The target is ribosome-binding factor A from Spirochaetota.

Target sequence: MAENIRLRRVESSIQNEIGMMILRQMIKDPRVTETMTVTRVEVSKDIAYAKVYISSLAGEHSLEEGVQALNHAAGFIQARVARQIKTKNTPKLRFFEDHSIELGVEMTRKLEELDR

Starting antibody Fv, with VH and VL each numbered sequentially: VH: EVQLVESGGGLVQPGGSLRLSCATSGFTFSLYHMSWVRQPPGKALEWLGFIRIKRHGETTEYSASVKGRFSISRDNSQSILYLQMNTLRAEDSATYYCARVNYNDYGMDYWGQGTSVTVSS VL: DIVMTQSPSSLAVSAGEKVTMSCKSSQSLLNSYDDGNALAWYQQKPGQSPKLLIYWAEFRASGVPDRFTGSGSGTDFTLTINGVQAEDLAVYYCKQYLKGITFGGGTKLELK

Predicted starting complex, target first:
């Protein structure tokens, strides 16, 4: 359906732009590090808001602070995203922690213990 | 499928004690804060307290109405939340809910069906 | 302690109408760490446990229809239902989670 294809395109565009901003250190808050990754973006059907999920390769403690910093900078990020996407409205952004990598590591370690 | 099931409610005399359990399944329990909320018959929801995830120290917070009398604990290995209620009063009579709390937004996105507690002589 | 005041306590509307209800907090709910408003809305249908509708004042929870919208900031918040349906018969609660957790007294929605 055309609406779902459009939403996925918007989600991909937002993910790519924010990923680039993080990698190039365009967000000046030191709590945002280049080890952070956008794992998923969910845009509402009316494109009023977007949920942006963040994980970190370095892990754990800094992810919470980094997500807080990204949310504090959400207006700045939204303005940059608005320049790069072709939508009538640019969604408000909210950033969330994604701990799926940590869960996968814990499950793998637990399975290795059972193989003994 | 996410499921939360409260148990342990019943009739108890004033001054008595009761322990409620909330058995959970369908999600990774250790990644969620957990909360207890009660609702007296015909009245509004009243938050009782919550317990944080292990990464946040499993610290607890309580409403003023139950602080010192109620105690929340969790068993991450069995995915069970507990509420210990001491020094019960008539005004503690209510339906007691457990709720899953997302650490990102503090939303209580899944609730149990509740267990009834009646405190009377 | 943050006091949450909901108004009206009840209202009756016809199906298809637009409904608004108010939630006011005694203190600003703006979280200075992330600039989010720590306000949620819950729906409780008769005989059921509560269901999360809105968090961070304006974000719909999974599975919540687009006719539900949250708005407001600081101390004044609104839940709007655009085109009320029969299944929306419920009591609606706001909740602050900036400092501890406090529910409002509820707004009962009835259909004429």
């Amino acid at each position: 359906m055309a609406e779902n294809i459009r939403l996925r395109r918007v989600e991909s565009s937002i993910q790519n732009e924010i990923g680039m901003m993080i990698l190039r250190q365009m967000i000046k808050d030191p709590r945002v590090t280049e080890t952070m990754t956008v794992t998923r973006v969910e845009v509402s059907k009316d494109i009023a808001y977007a949920k942006v999920y963040i994980s970190s390769l370095a892990g754990e403690h800094s992810l919470e602070e980094g997500v807080q910093a990204l949310n504090h900078a959400a207006g700045f990020i939204q303005a940059r995203v608005a320049r790069q996407i072709k939508t009538k409205n640019t969604p408000k952004l909210r950033f969330f922690e994604d701990h799926s990598i940590e869960l996968g590591v814990e499950m793998t370690r637990k399975l290795e213990e059972l193989d003994r | 499928e996410v499921q939360l099931v409260e148990s342990g409610g019943g009739l108890v005399q004033p001054g008595g004690s009761l322990r409620l359990s909330c058995a959970t399944s369908g999600f990774t329990f250790s990644l969620y804060h957990m909360s207890w909320v009660r609702q007296p018959p015909g009245k509004a929801l009243e938050w009782l307290g919550f317990i944080r995830i292990k990464r946040h120290g499993e610290t607890t917070e309580y409403s003023a109405s139950v602080k010192g009398r109620f105690s929340i604990s969790r068993d991450n290995s069995q995915s069970i939340l507990y509420l210990q209620m001491n020094t019960l009063r008539a005004e503690d009579s209510a339906t007691y809910y457990c709720a899953r709390v997302n650490y990102n937004d503090y939303g209580m996105d899944y609730w149990g069906q509740g267990t009834s507690v009646t405190v009377s002589s | 302690d943050i006091v949450m005041t909901q108004s009206p306590s009840s209202l009756a509307v016809s199906a298809g109408e637009k409904v608004t209800m108010s939630c006011k907090s005694s203190q600003s709910l703006l979280n200075s760490y992330d600039d989010g408003n720590a306000l949620a809305w819950y729906q409780q249908k008769p005989g059921q446990s509560p269901k999360l509708l809105i968090y961070w004042a304006e974000f719909r929870a999974s599975g919540v229809p687009d006719r539900f919208t949250g708005s407001g900031s600081g101390t004044d918040f609104t839940l709007t239902i655009n085109g009320v349906q029969a299944e929306d018969l419920a009591v609606y609660y706001c909740k602050q989670y900036l400092k501890g957790i406090t529910f409002g007294g509820g707004t009962k929605l009835e259909l004429k």

All structures and outcomes here are computed, so any statement about binding is a prediction and has not been measured.

## Variant 1

Combining VH Asn104 to Asp, VL Tyr33 to Asp and VL Glu58 to Tyr makes the modelled interface deteriorate. Neither this variant nor the starting Fv is placed reliably on the target, so contacts cannot explain the result. The starting Fv remains the working design.

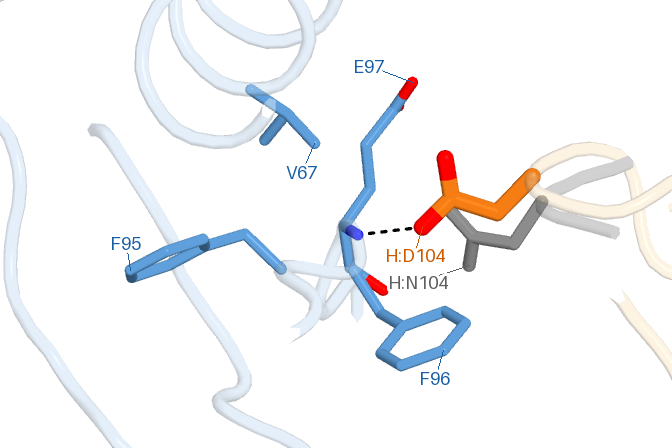
VH Asn104 to Asp near target Val67, Phe95, Phe96 and Glu97, with the old side chain gray, the new one orange and target residues blue. Each close-up shows one of several predicted models, with close polar atoms joined by dashes; a bond that most other predictions lack is treated as absent in the text.

## Variant 2

VL Asp34 to Gly with VL Gly36 to Ser is disfavored by the calculation. Moving a glycine may change how CDR-L1 bends, but the binding geometry is too uncertain to tell.

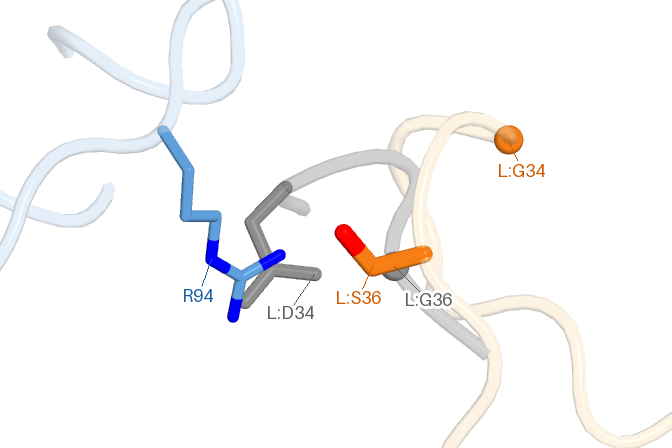
VL Asp34 to Gly and VL Gly36 to Ser near target Arg94, with the old binder overlaid on the new pose.

## Variant 3

With VH Asn104 to Leu alone, the modelled interface deteriorates. A polar amide in CDR-H3 becomes a hydrophobic group of similar size, and no dependable docking emerges.

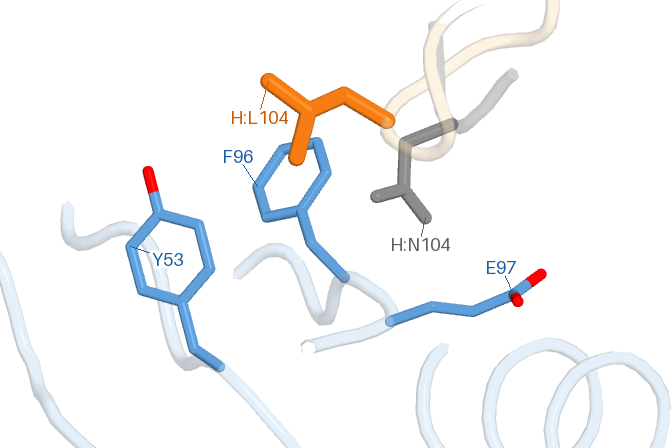
VH Asn104 to Leu beside target Tyr53, Phe96 and Glu97.

## Variant 4

The calculation disfavors VL Trp56 to Tyr paired with VL Arg60 to Asn. CDR-L2 gets a smaller ring and loses a positive charge, but its position on the target is still unresolved.

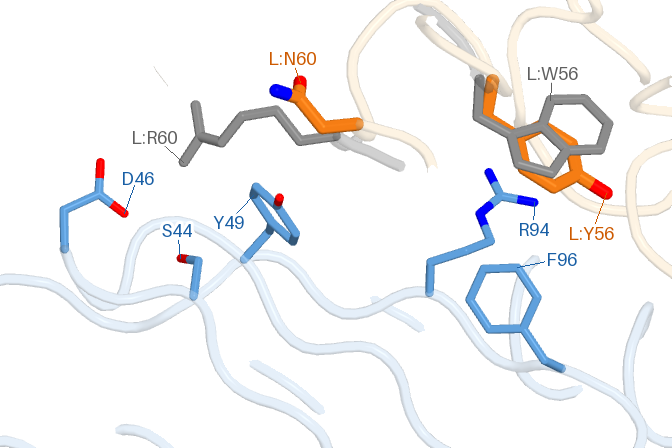
VL Trp56 to Tyr and VL Arg60 to Asn, with target Ser44, Asp46, Tyr49, Arg94 and Phe96.

## Variant 5

VH Asn104 to Gly is disfavored. Removing the side chain should loosen CDR-H3, though there are no trustworthy contacts to interpret.

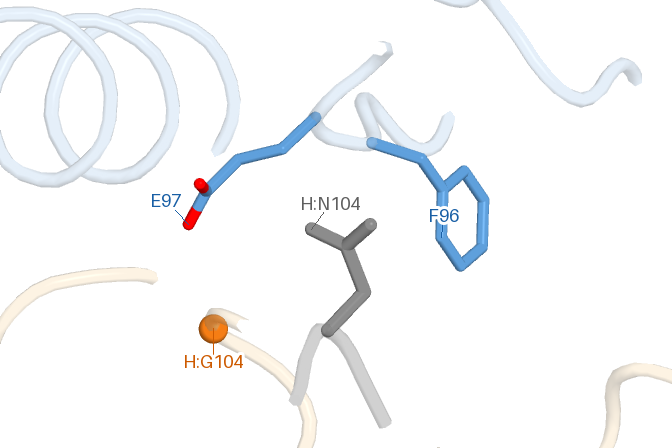
VH Asn104 to Gly next to target Phe96 and Glu97.

## Variant 6

When VH Tyr103 to Phe accompanies VL Arg60 to His, the modelled interface deteriorates. One mutation removes a hydroxyl and the other most of a positive charge, and the Fv again finds no clear orientation.

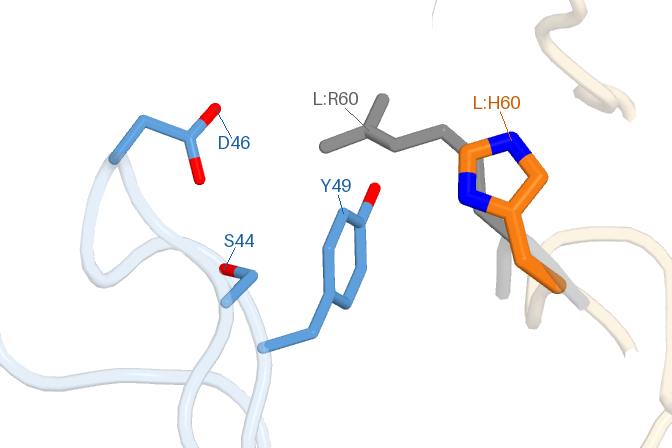
VL Arg60 to His near target Ser44, Asp46 and Tyr49.

## Variant 7

VH Tyr103 to His, VL Asp34 to Ser and VL Arg60 to Val are disfavored as a set. Three loops change at once and the docking stays uncertain, so no single mutation can be blamed.

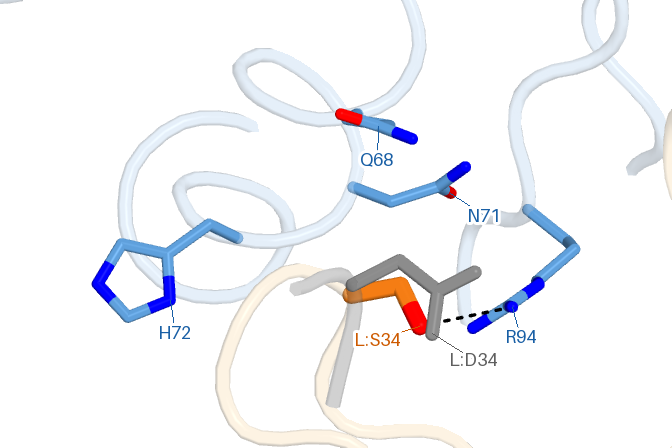
VL Asp34 to Ser with target Gln68, Asn71, His72 and Arg94.

## Variant 8

The modelled interface deteriorates with VH Arg55 to Gln, VL Asp35 to Asn and VL Phe59 to Val. Two charges and an aromatic ring disappear, with no reliable complex to show which matters.

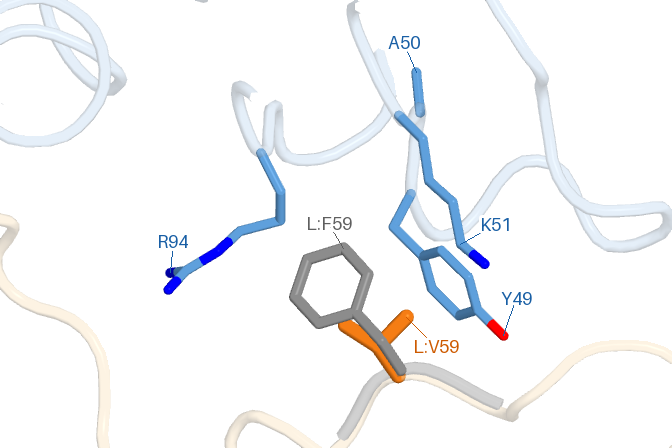
VL Phe59 to Val beside target Tyr49, Ala50, Lys51 and Arg94.

## Variant 9

VL Gly36 to Lys is disfavored by the calculation. CDR-L1 may prefer a flexible glycine here, which would also fit variant 2, but no contacts back that inference. The working design is still the starting Fv.

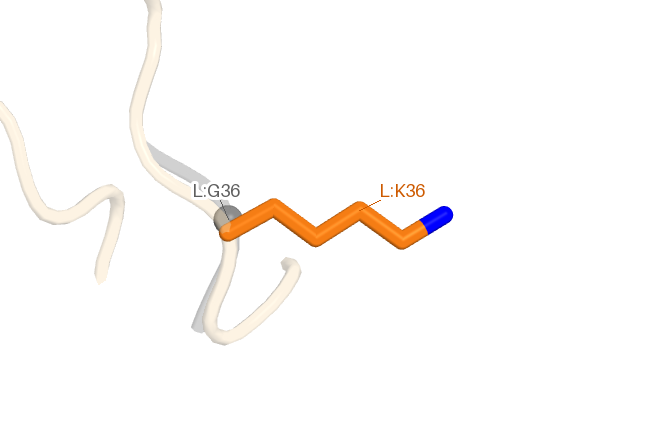
VL Gly36 to Lys, with the old binder overlaid on the new pose and no target residue close enough to draw.

## Variant 10

With VH Tyr103 to Arg and VL Asp35 to Thr, the modelled interface improves greatly. The Fv now has a well-defined placement. VH Arg103 forms salt bridges with target Glu64 and Glu102 and rests against target His99, while VL Thr35 in CDR-L1 lies against target His72.

A long, positive side chain suits this cluster of glutamates, whose charge tyrosine cannot offset. That is a plausible source of the gain, although this variant cannot separate the two mutations. Both enter the working design.

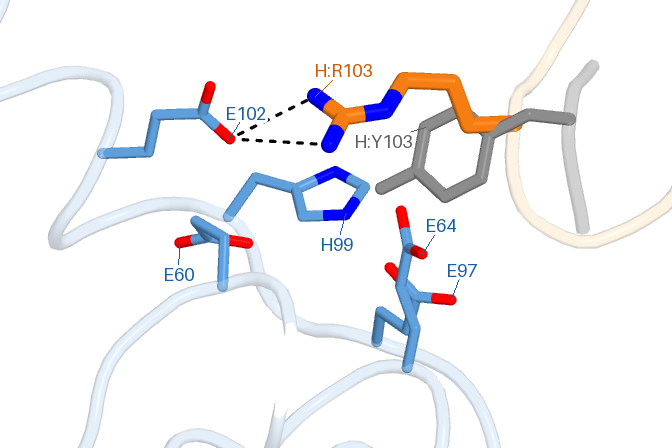
VH Tyr103 to Arg among target Glu60, Glu64, Glu97, His99 and Glu102.

## Variant 11

VH Asn104 to Asp plus VL Tyr55 to Leu leaves the modelled interface essentially unchanged. VH Asn104 touches target Phe96 and Glu97 and hydrogen-bonds to the latter's backbone. Asp loses that bond and brings a negative charge close to the same glutamate. In the framework, VL Tyr55 hydrogen-bonds to target Lys51 and contacts target Phe96, whereas Leu makes no lasting contact.

A new hydrogen bond from VH Arg103 to target His99 may compensate, but the contacts do not fully explain the even result. Neither mutation is kept.

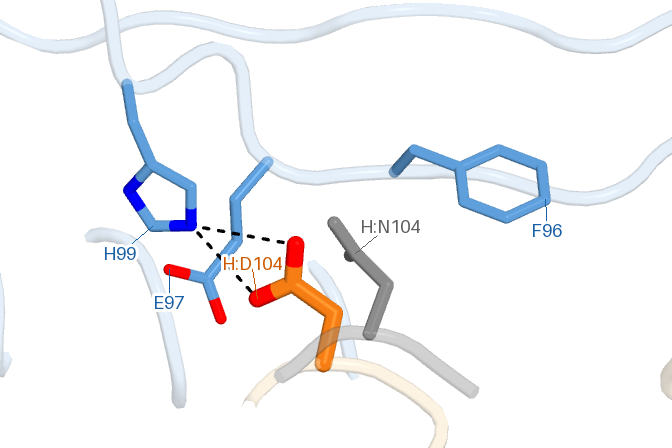
VH Asn104 to Asp near target Phe96, Glu97 and His99.

## Variant 12

The calculation favors VL Glu58 to Ile. This CDR-L2 glutamate lies against target Lys92 and forms a salt bridge with it, while Ile only grazes target Tyr49 and Lys92. Elsewhere, VL Tyr33 gains contact with target Gln68 and uses its backbone to hydrogen-bond to target His72.

Exposed salt bridges often contribute little because both partners must shed water. Giving this one up may let VL settle better, though the local contacts alone do not account for the gain. VL Ile58 is carried forward.

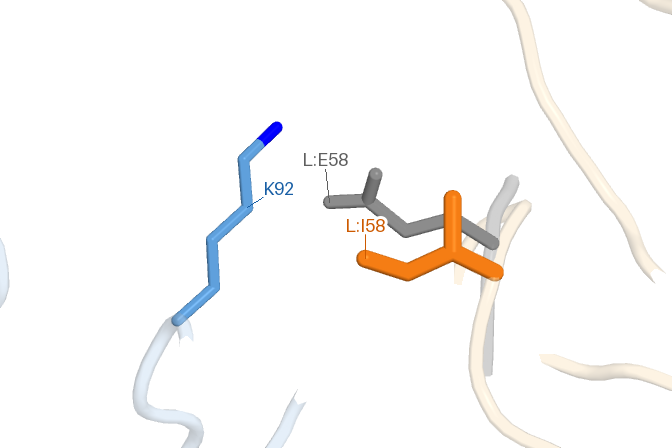
VL Glu58 to Ile beside target Lys92.

## Variant 13

VH Arg103 to Lys together with VL Arg60 to His makes the modelled interface deteriorate sharply. In the working design, VH Arg103 pairs with target Glu60, Glu64 and Glu102 and touches target His99. Lys pairs only with target Glu97. VH Leu31 also loses target Glu102, while VH Arg55 and VL Asp66 gain contacts with target His61 and Lys45, respectively.

VL His60 preserves the arginine's hydrogen bonds, including those from its backbone to target Tyr49 and Lys51, and adds packing against that tyrosine. Suspicion therefore falls on VH Lys103, although it is not tested alone. Its compact amine probably cannot span several carboxylates as a broad guanidinium can. Both arginines stay.

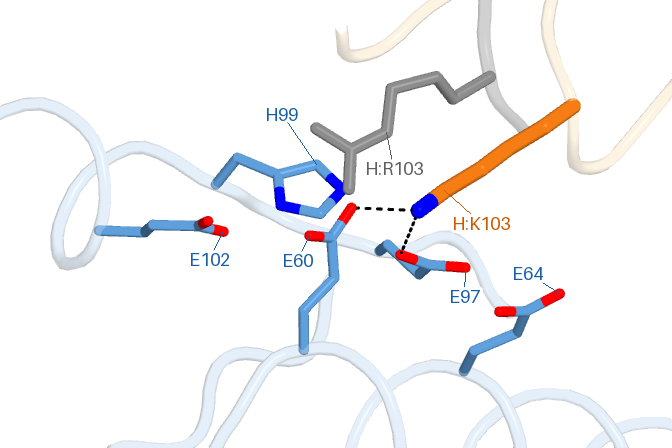
VH Arg103 to Lys among target Glu60, Glu64, Glu97, His99 and Glu102.

## Variant 14

The modelled interface improves with VH Gly107 to Ala and VL Tyr33 to Thr. VH position 107 has no persistent target contact either way. VL Tyr33 touches target Arg31 and Gln68 and hydrogen-bonds to target Arg31 and His72, whereas Thr retains only the packing on target Gln68. VL Ile58 settles against target Lys92, and VH Arg103 loses its salt bridge to target Glu64.

These contacts offer no clear reason for the gain. Alanine might stiffen CDR-H3, or threonine might fit CDR-L1 more easily. Both join the working design.

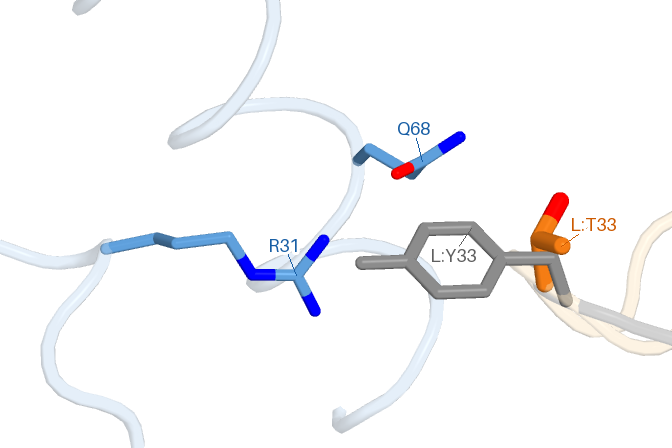
VL Tyr33 to Thr near target Arg31 and Gln68.

## Variant 15

VH Leu31 to Gln, VL Asp34 to Met and VL Tyr55 to Glu are favored as a group. VL Glu55 turns the hydrogen bond with target Lys51 into a salt bridge and still touches target Phe96. VL Met34 trades a salt bridge with target Arg94 for a hydrogen bond from its own backbone.

In CDR-H1, VH Leu31 lies against target Glu102 and Leu103, whereas Gln meets target Glu60. VH Thr28 and VH Ser30 also release target Leu103 and Glu106. VH Arg55 shifts from target Glu60 to His61, and VH Arg103 gains packing and a hydrogen bond at target Glu60, the latter to its backbone.

The new charge pair and this repositioning of VH could both help, so the credit cannot be divided. All three mutations are kept.

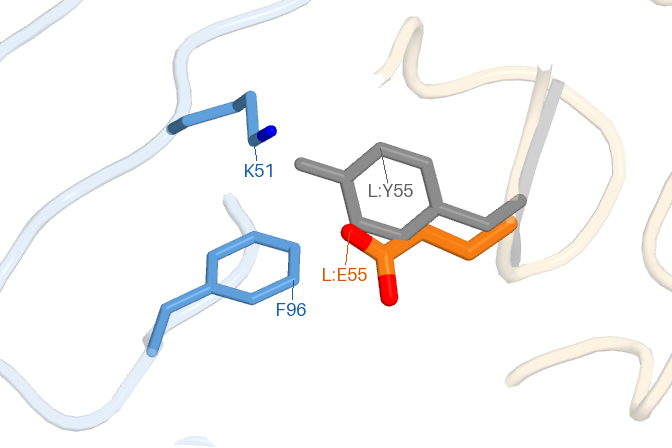
VL Tyr55 to Glu beside target Lys51 and Phe96.

## Variant 16

VH Arg103 to Ala is strongly disfavored. In the working design, the arginine packs and forms salt bridges with target Glu60, Glu64 and Glu97, and hydrogen-bonds to the backbone of the first. Alanine merely brushes the other two.

VH Gln31, Arg55 and Asn104 also lose interactions, and new contacts from VH Gln31, Tyr32 and His56 do not make up for it. This single mutation isolates the arginine's importance and suggests that it positions its neighbors too. It is retained.

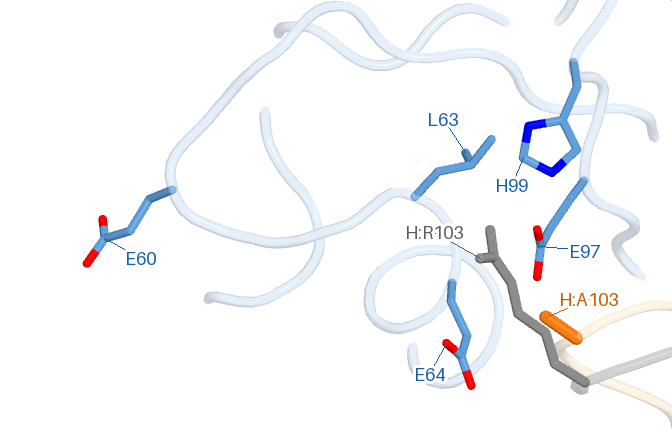
VH Arg103 to Ala with target Glu60, Leu63, Glu64, Glu97 and His99.

## What the predictions favor

Variant 15 is the best design overall, with a confidently modelled interface that is greatly improved over the start.

Its sequence: VH: EVQLVESGGGLVQPGGSLRLSCATSGFTFSQYHMSWVRQPPGKALEWLGFIRIKRHGETTEYSASVKGRFSISRDNSQSILYLQMNTLRAEDSATYYCARVNRNDYAMDYWGQGTSVTVSS VL: DIVMTQSPSSLAVSAGEKVTMSCKSSQSLLNSTMTGNALAWYQQKPGQSPKLLIEWAIFRASGVPDRFTGSGSGTDFTLTINGVQAEDLAVYYCKQYLKGITFGGGTKLELK

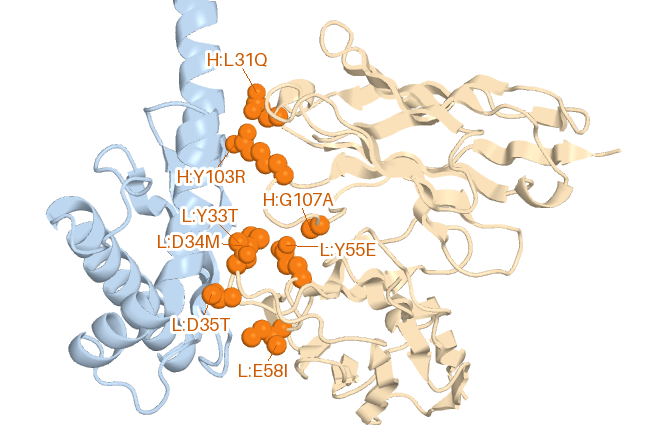
The whole final complex, with the target pale blue, the binder pale orange and side chains that differ from the start as orange spheres.

The predictions most clearly favor arginine at VH 103, reaching into target Glu60, Glu64 and Glu97. Positive and polar neighbors complement that acidic patch: VH Arg55 and His56 engage target Glu64, and VH Asn104 hydrogen-bonds to target Gln68 and Glu97.

On the target's strands, the best model uses aromatic packing and backbone hydrogen bonds. VL Trp56 and Phe59 cover target Arg94 and Phe96, with VL Phe59 also reaching target Tyr49, Lys51 and Leu93. The backbone of VL Arg60 bonds to target Tyr49 and Lys51, and VL Glu55 supplies a countercharge to that lysine. Small polar threonines at VL 33 and 35 meet target His72 and Asn71, though their individual value is untested.

The calculations argue against alanine, and probably lysine, at VH 103, and show no benefit from replacing VH Asn104 or VL Gly36. Nor does every target charge need a partner: near target Lys92, isoleucine at VL 58 is favored over a salt-bridging glutamate.